Engineer: The target is a response regulator receiver protein from the Parcubacteria group.

Target sequence: MRIVIVEDEIALVKVLGEKFKREGFDVSVATNGEDAVRVIRSQEPDLVLLDLILPKKDGFAVLSELAGKKATIPVVVLSNLGQAEDERKAKELGAVDYLVKTQHPINEVVEKVRGHLMSRSK

Starting minibinder: NSEKEEIREKIEELKEYRKQLKNIDPTLIQYLKQQEKYLKKKYKGDKKKAKEELAEFVEEVIDVVEIAKAELKEVDRLIRELERILAQ

The predicted pose of the binder on its target:
């Protein structure tokens, strides 16, 4: 299974990437919104872990572009934006979950992502 | 001119990446503290389990530190090479 992490904070990318690799996932990384769309299209991942605050193209724009393709790829948002309005907007654009970074330690993020991967659409 | 502008942009991207690599240790320490606090709550009454899971996370962080050190050396070399090309 392949995960794309879209995040510009390098420490977080490396820790999440190492944890997912140890769990047996293939991991690809994009550090800005323009690269995110390109990487997701080329890799066709099983899940995208997406930050909303990104250079070049913000995460809402990435999410909207993915929704416009009618893709079945689950997108889990991981963001510092903690307002209910941000969560509602993300879910309206098709996010399957919304995780606020300050509320979810890294191990919990990994557990939630794994849960979405195991929860196949039927 | 256009080539030199592209080189300057690449240098600035590499310098930002280098800055994050140089500051990775204090950020990783913050993650370790958050994980310790989380694991103590999750495994209240089972200190051995909390300690085992924290040790696993510490090993992951150590791997990240080693990767970051290797990347830092390579980024430094690349920045200097691009700056040399730009000075021509």

Analyst: All structures and binding outcomes here are computed predictions, not measurements.

Engineer: How does the binder with E60D and V64S compare with the starting design in affinity?

Analyst: It is predicted to fall short. Binder E60 lies against target K19 and R22 and forms a salt bridge with K19, whereas the shorter aspartate pairs only with R22. Binder S64 hydrogen-bonds to the target K14 backbone but loses valine's contact with V15. Lost packing may explain the decline.

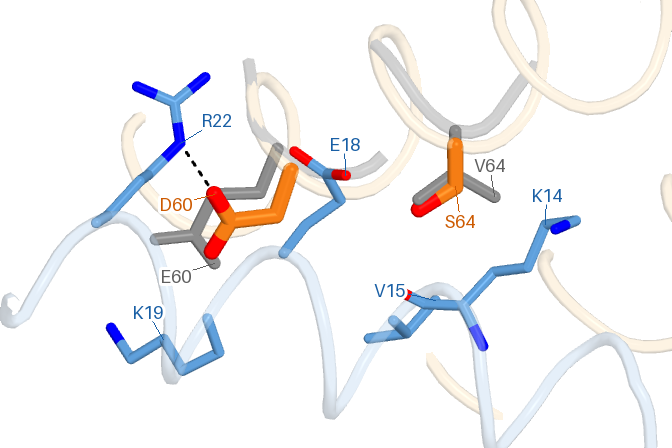
E60D and V64S near target K14, V15, K19 and R22, with old side chains gray, new ones orange and target residues blue. Throughout, dashed lines are the polar contacts of just the one model drawn; a bond that most other predictions lack is treated as absent in the text.

Engineer: Would you expect D63N with E71K to help engagement?

Analyst: No, predicted binding is far weaker, with no reliable pose. Binder D63 and E71 form salt bridges with target R22 and K14, respectively. Neutralizing one and reversing the other probably costs more than relieving the repulsion between D63 and target E18 gains.

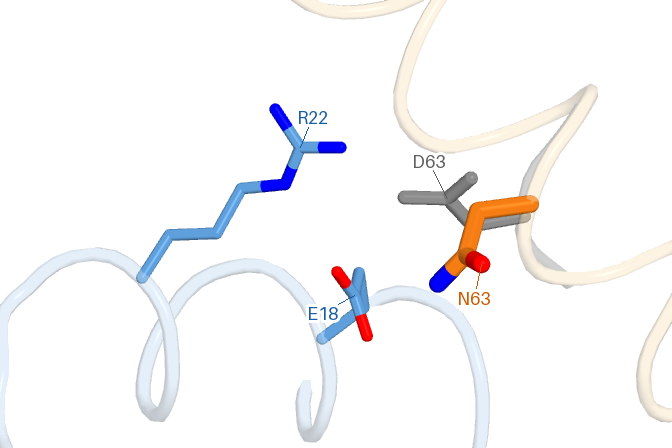
D63N near target E18 and R22, with the variant laid onto the earlier pose.

Engineer: Suppose Q20R and E60W are present. Is it a poorer binder?

Analyst: Yes, poorer in the prediction. Binder Q20 hydrogen-bonds to the backbone of target D8 and I10, and arginine keeps only the D8 bond. Binder W60 spreads across target V15, K19, R22 and I106 and bonds to the V15 backbone, but gives up the K19 salt bridge, while binder F57 loses target V15. The added packing apparently cannot compensate.

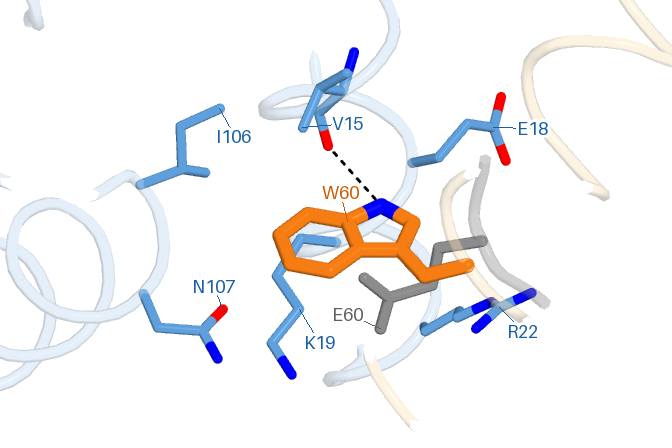
E60W among target V15, K19, R22 and I106.

Engineer: After F57Y and E71A, how well does it bind?

Analyst: Much less well, by prediction, and its placement is uncertain. Alanine cannot keep the salt bridge to target K14, and tyrosine adds a hydroxyl where binder F57 rests on target V15 and K19. Either could be responsible.

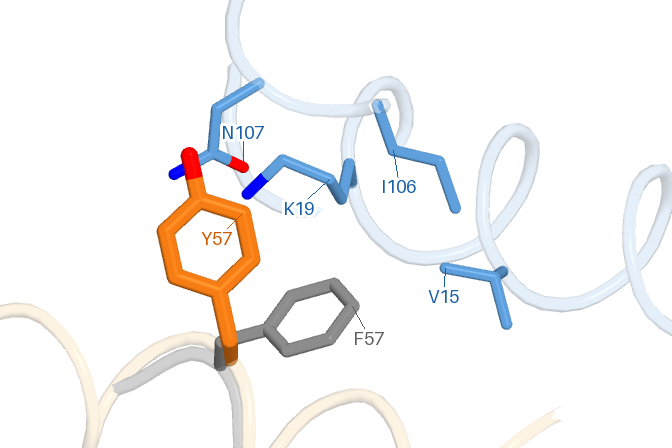
F57Y near target V15, K19 and I106, superimposed on the earlier pose.

Engineer: How does T27D with E66I compare with the working design?

Analyst: Its predicted affinity is a close match. Binder D27 touches target A11 as threonine does, but brings a like charge near target E9. Binder Y31 gains packing against that glutamate, and binder Q20 loses its bond to target D8. Binder position 66 makes no steady contact either way. The starting sequence remains the working design.

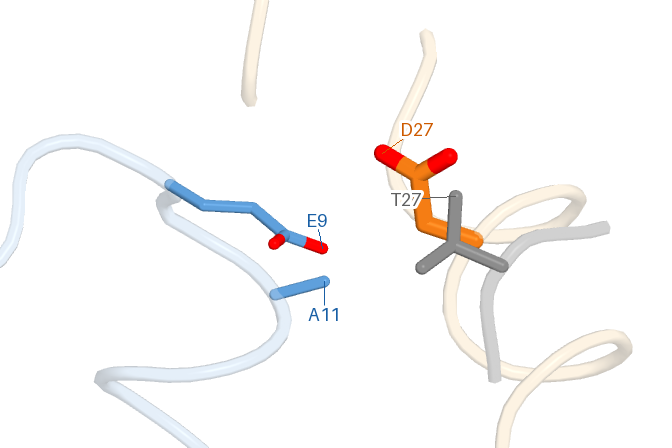
T27D beside target E9 and A11.

Engineer: Should Y31H with K42R help it engage the target?

Analyst: No, the pair is expected to hinder engagement. Binder H31 keeps tyrosine's hydrogen bond to target E9 and its contacts with L12 and I106, but the smaller ring loses A11. Binder R42, though still positive, drops lysine's salt bridge to target E111. Both losses may contribute.

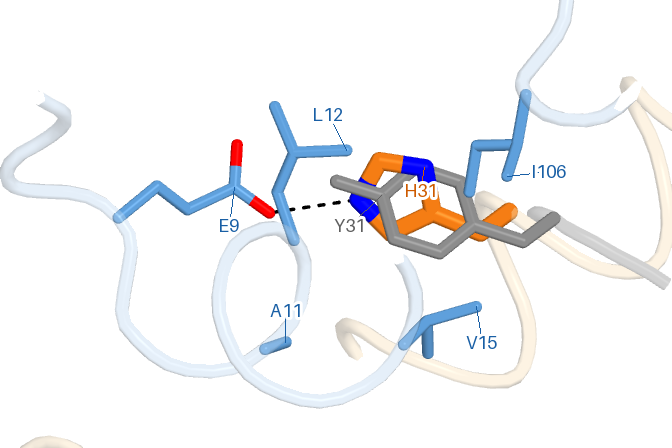
Y31H among target E9, A11, L12 and I106.

Engineer: Suppose the step is Q20Y with Q35Y. Does binding suffer?

Analyst: Yes, severely in the prediction, which gives no dependable pose. Binder Q20 bonds to the backbone of target D8 and I10, and binder Q35 rests on target N107. A bulky ring might disrupt either site, and this step cannot separate them.

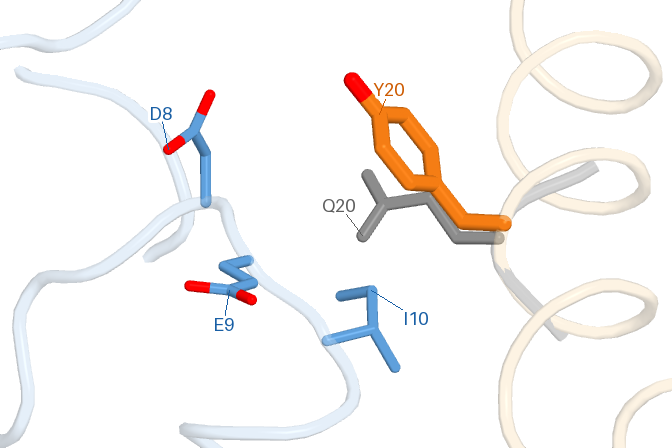
Q20Y near target D8, E9 and I10, overlaid on the earlier pose.

Engineer: After Y31F and Q35Y, how well does it bind?

Analyst: Better than before, by prediction, and this becomes the working design. Without the hydroxyl, binder F31 loses the bond to target E9 but adds V15 to its contacts with A11, L12 and I106, a nonpolar patch that plausibly suits phenylalanine. Binder Y35 reaches target P105 as well as N107, and binder Q34 gains a bond to the target K101 backbone. Neither substitution earns the credit alone, though Q20Y now looks the likelier culprit in the previous step.

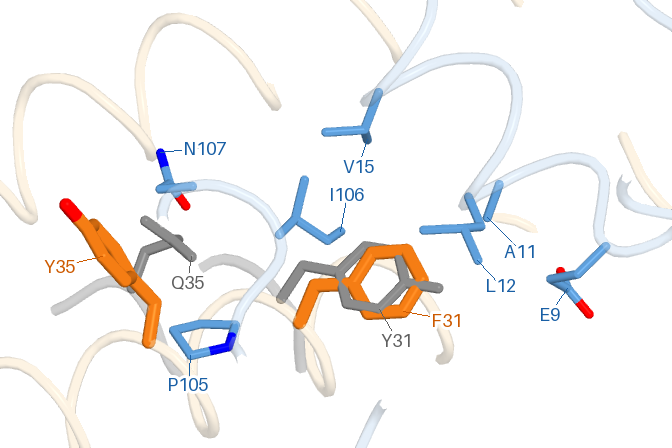
Y31F and Q35Y with target A11, L12, V15, P105, I106 and N107.

Engineer: How does Q34R with L39F measure up to this working design?

Analyst: Its computed affinity falls far short, with no trustworthy pose. Arginine may disturb binder Q34's bond to the target K101 backbone. Binder L39 has no steady target contact, so any harm from phenylalanine could be indirect. The contacts leave the cause open.

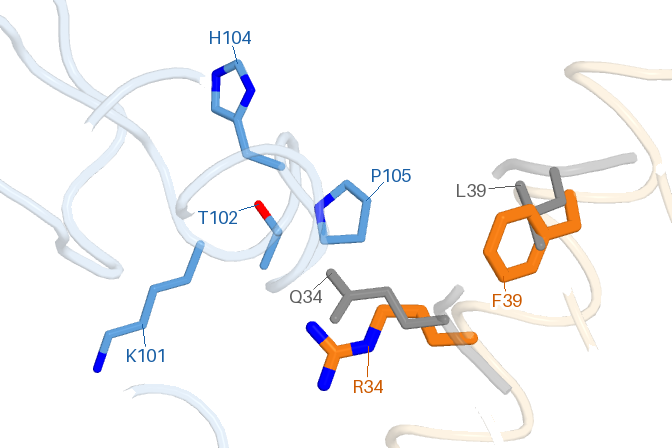
Q34R and L39F with target K101, T102, H104 and P105, laid onto the earlier pose.

Engineer: Would you expect Q20F and E71W to help?

Analyst: No, they are predicted to hinder binding greatly, leaving the pose unresolved. Phenylalanine cannot supply binder Q20's hydrogen bond to the target I10 backbone, and tryptophan has no charge to pair with target K14. Aromatic bulk seems a poor exchange for these polar contacts.

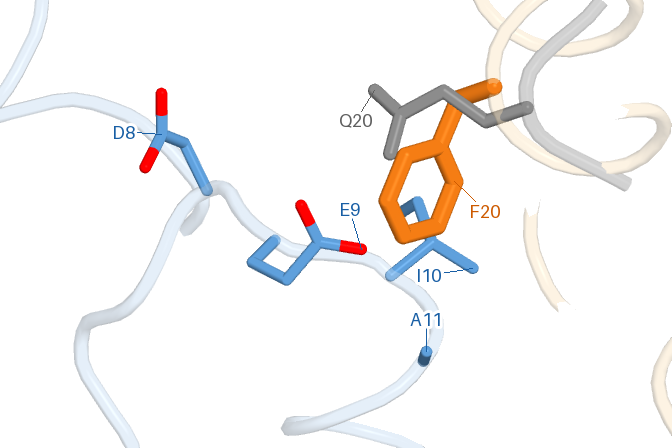
Q20F near target D8, E9, I10 and A11, superimposed on the earlier pose.

Engineer: Suppose it carries Q20K and L28V. Is it a poorer binder?

Analyst: Yes, far poorer as modelled, with no clear placement. Lysine can donate hydrogen bonds, but its reach and charge may not suit the target I10 backbone as glutamine's amide does. Binder L28 only grazes target A11 and V15, though valine, being less favorable in helices, could unsettle the binder itself.

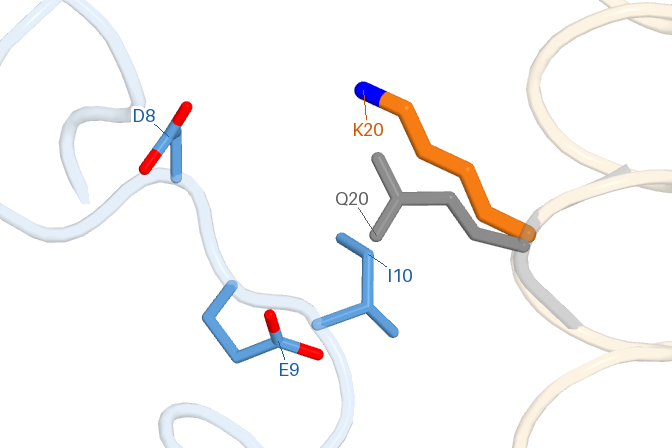
Q20K beside target D8, E9 and I10.

Engineer: With L21F and I24V, how well does it bind?

Analyst: Much less well, according to the prediction, and no pose is convincing. Binder L21 sits at the fringe of target I10 and K14, while binder I24 rests on target A11. Enlarging one and shortening the other may spoil the fit, although both stay hydrophobic.

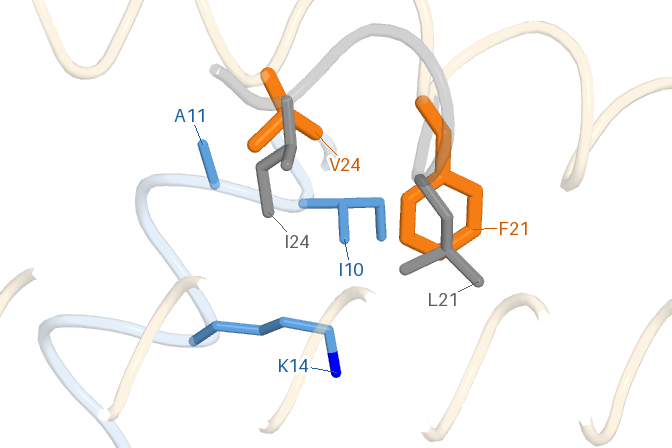
L21F and I24V near target I10, A11 and K14, overlaid on the earlier pose.

Engineer: How does Q20W with I24D compare in affinity?

Analyst: It is predicted to fall far below the working design, without a reliable pose. Tryptophan removes the amide that bonds to the target I10 backbone, and aspartate would put a charge against the methyl group of target A11. Both are plausible penalties.

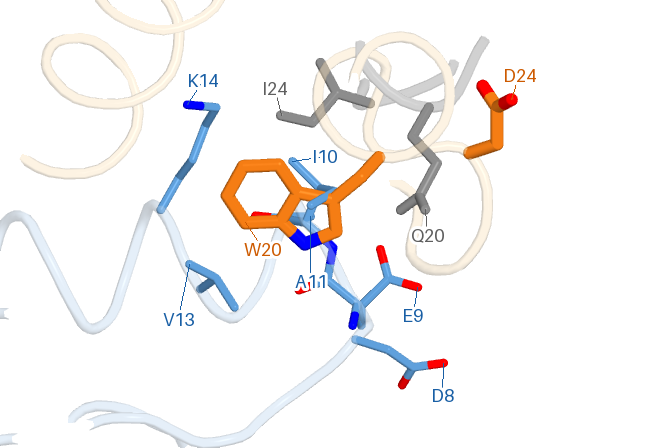
Q20W and I24D near target D8, I10, A11 and K14, laid onto the earlier pose.

Engineer: Would Y17G with Y35F help engagement?

Analyst: No, weaker binding is expected. Binder Y17 covers target I10 and hydrogen-bonds to K14, whereas glycine hardly reaches I10 and tends to destabilize helices. Binder F35 retains the contacts with target P105 and N107, so suspicion falls on Y17G, though it is not isolated.

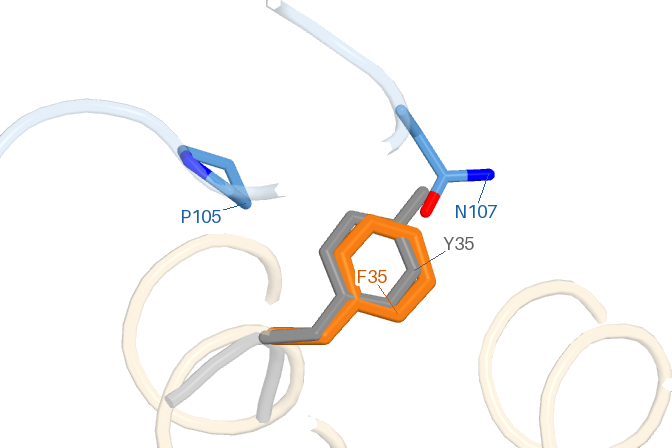
Y35F beside target P105 and N107.

Engineer: Suppose F31D and F57H are present. Does it bind more poorly?

Analyst: Yes, predicted binding drops sharply and the pose becomes uncertain. Binder F31 occupies the patch of target A11, L12, V15 and I106, and binder F57 lies against target V15 and K19. Charged or polar replacements probably cover this largely nonpolar surface badly.

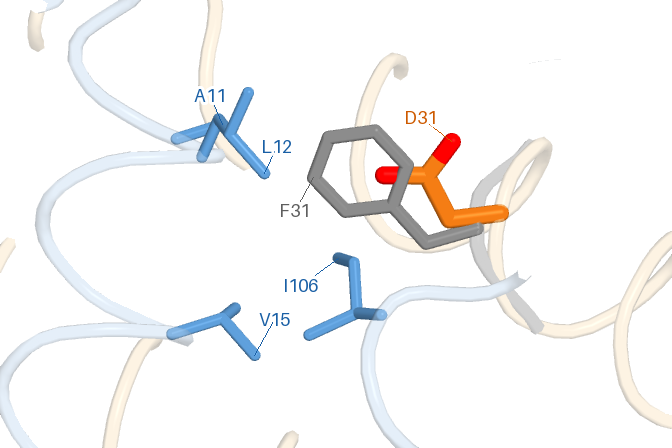
F31D among target A11, L12, V15 and I106, superimposed on the earlier pose.

Engineer: After Y38E and V64A, how well does it bind?

Analyst: Far less well, by prediction. Binder E38 stays against target P105 and even gains hydrogen bonds to the backbone of I106 and N107. However, binder A64 keeps only target K14, losing V15 and E18, and binder Q34 loses its bond to target K101. Reduced packing may matter, but the contacts do not fully explain so large a drop.

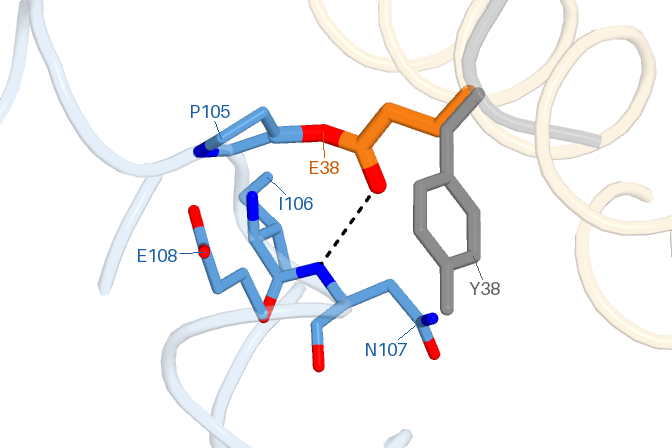
Y38E near target P105, I106, N107 and E108, with the old binder laid onto the new pose.

Engineer: How does T27V with Y35D compare with the working design?

Analyst: It is predicted to outperform it by a wide margin, and both substitutions are carried forward. Where binder Y35 simply rests on target P105 and N107, aspartate also hydrogen-bonds to the backbone of I106 and N107 and to the N107 side chain. These residues begin a target helix, where exposed backbone NH groups plausibly welcome a carboxylate. Binder Y38 gains a bond to target E111, and binder Q20 regains its bond to target D8. Binder V27 meets target A11 as threonine does, with a less polar surface, and may share the credit.

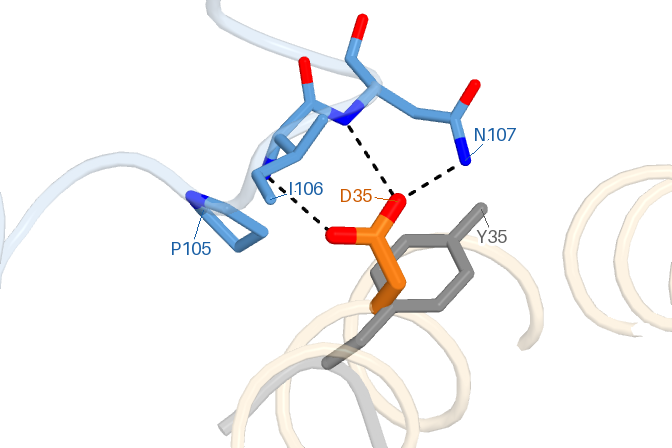
Y35D beside target P105, I106 and N107.

Engineer: Would you expect F31Y with D35E to help?

Analyst: No, the pair is predicted to hinder binding. Binder Y31 bonds to target E9 but loses A11 and V15. Binder E35 keeps a bond to target N107 yet loses the backbone bonds, suggesting that glutamate is too long for this site. Binder Y38 also loses its bond to target E111. Neither substitution is kept.

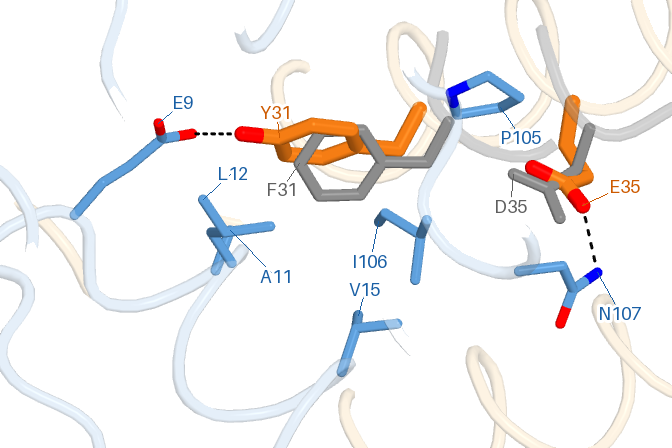
F31Y and D35E with target E9, A11, V15, I106 and N107.

Engineer: Which design comes out best overall?

Analyst: The one carrying T27V, Y31F and Q35D relative to the start. Its predicted binding is far better than the starting design's, and its interface is confidently modelled.

Final sequence: NSEKEEIREKIEELKEYRKQLKNIDPVLIQFLKQDEKYLKKKYKGDKKKAKEELAEFVEEVIDVVEIAKAELKEVDRLIRELERILAQ

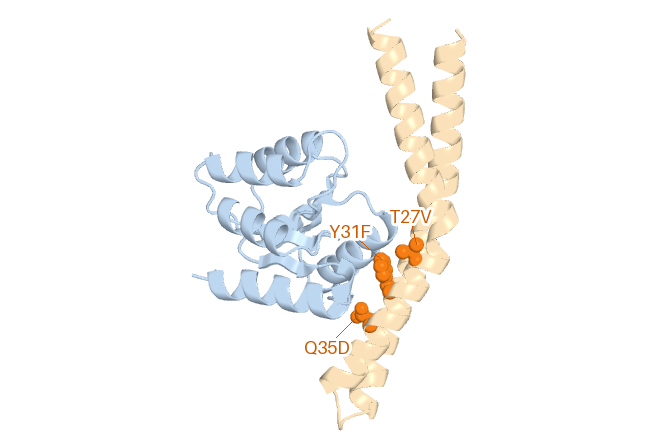
The whole final complex, with the target pale blue, the binder pale orange and the side chains changed by T27V, Y31F and Q35D as orange spheres.

Engineer: What does this target want from a binder?

Analyst: The predictions favor a nonpolar center flanked by hydrogen bonds to the target's backbone. In the center, binder F31 covers target A11, L12, V15 and I106, supported by hydrophobic binder residues I24, V27, F57 and V64. On one side, binder Q20 offers an amide to the backbone of target D8 and I10, with binder Y17 alongside. On the other, the short carboxylate of binder D35 meets the backbone of target I106 and N107, beside the ring of binder Y38. Around the edge, binder E13, E60, D63 and E71 pair with target K56, K19, R22 and K14, respectively, and binder K42 pairs with target E111.

On the binder, the predictions argue against replacing Q20 with aromatic or basic residues, removing the charge at E71, shrinking Y17 or V64, putting acids at positions 24 or 31, and lengthening D35. Because the substitutions all come in pairs, each preference for a single position remains an inference.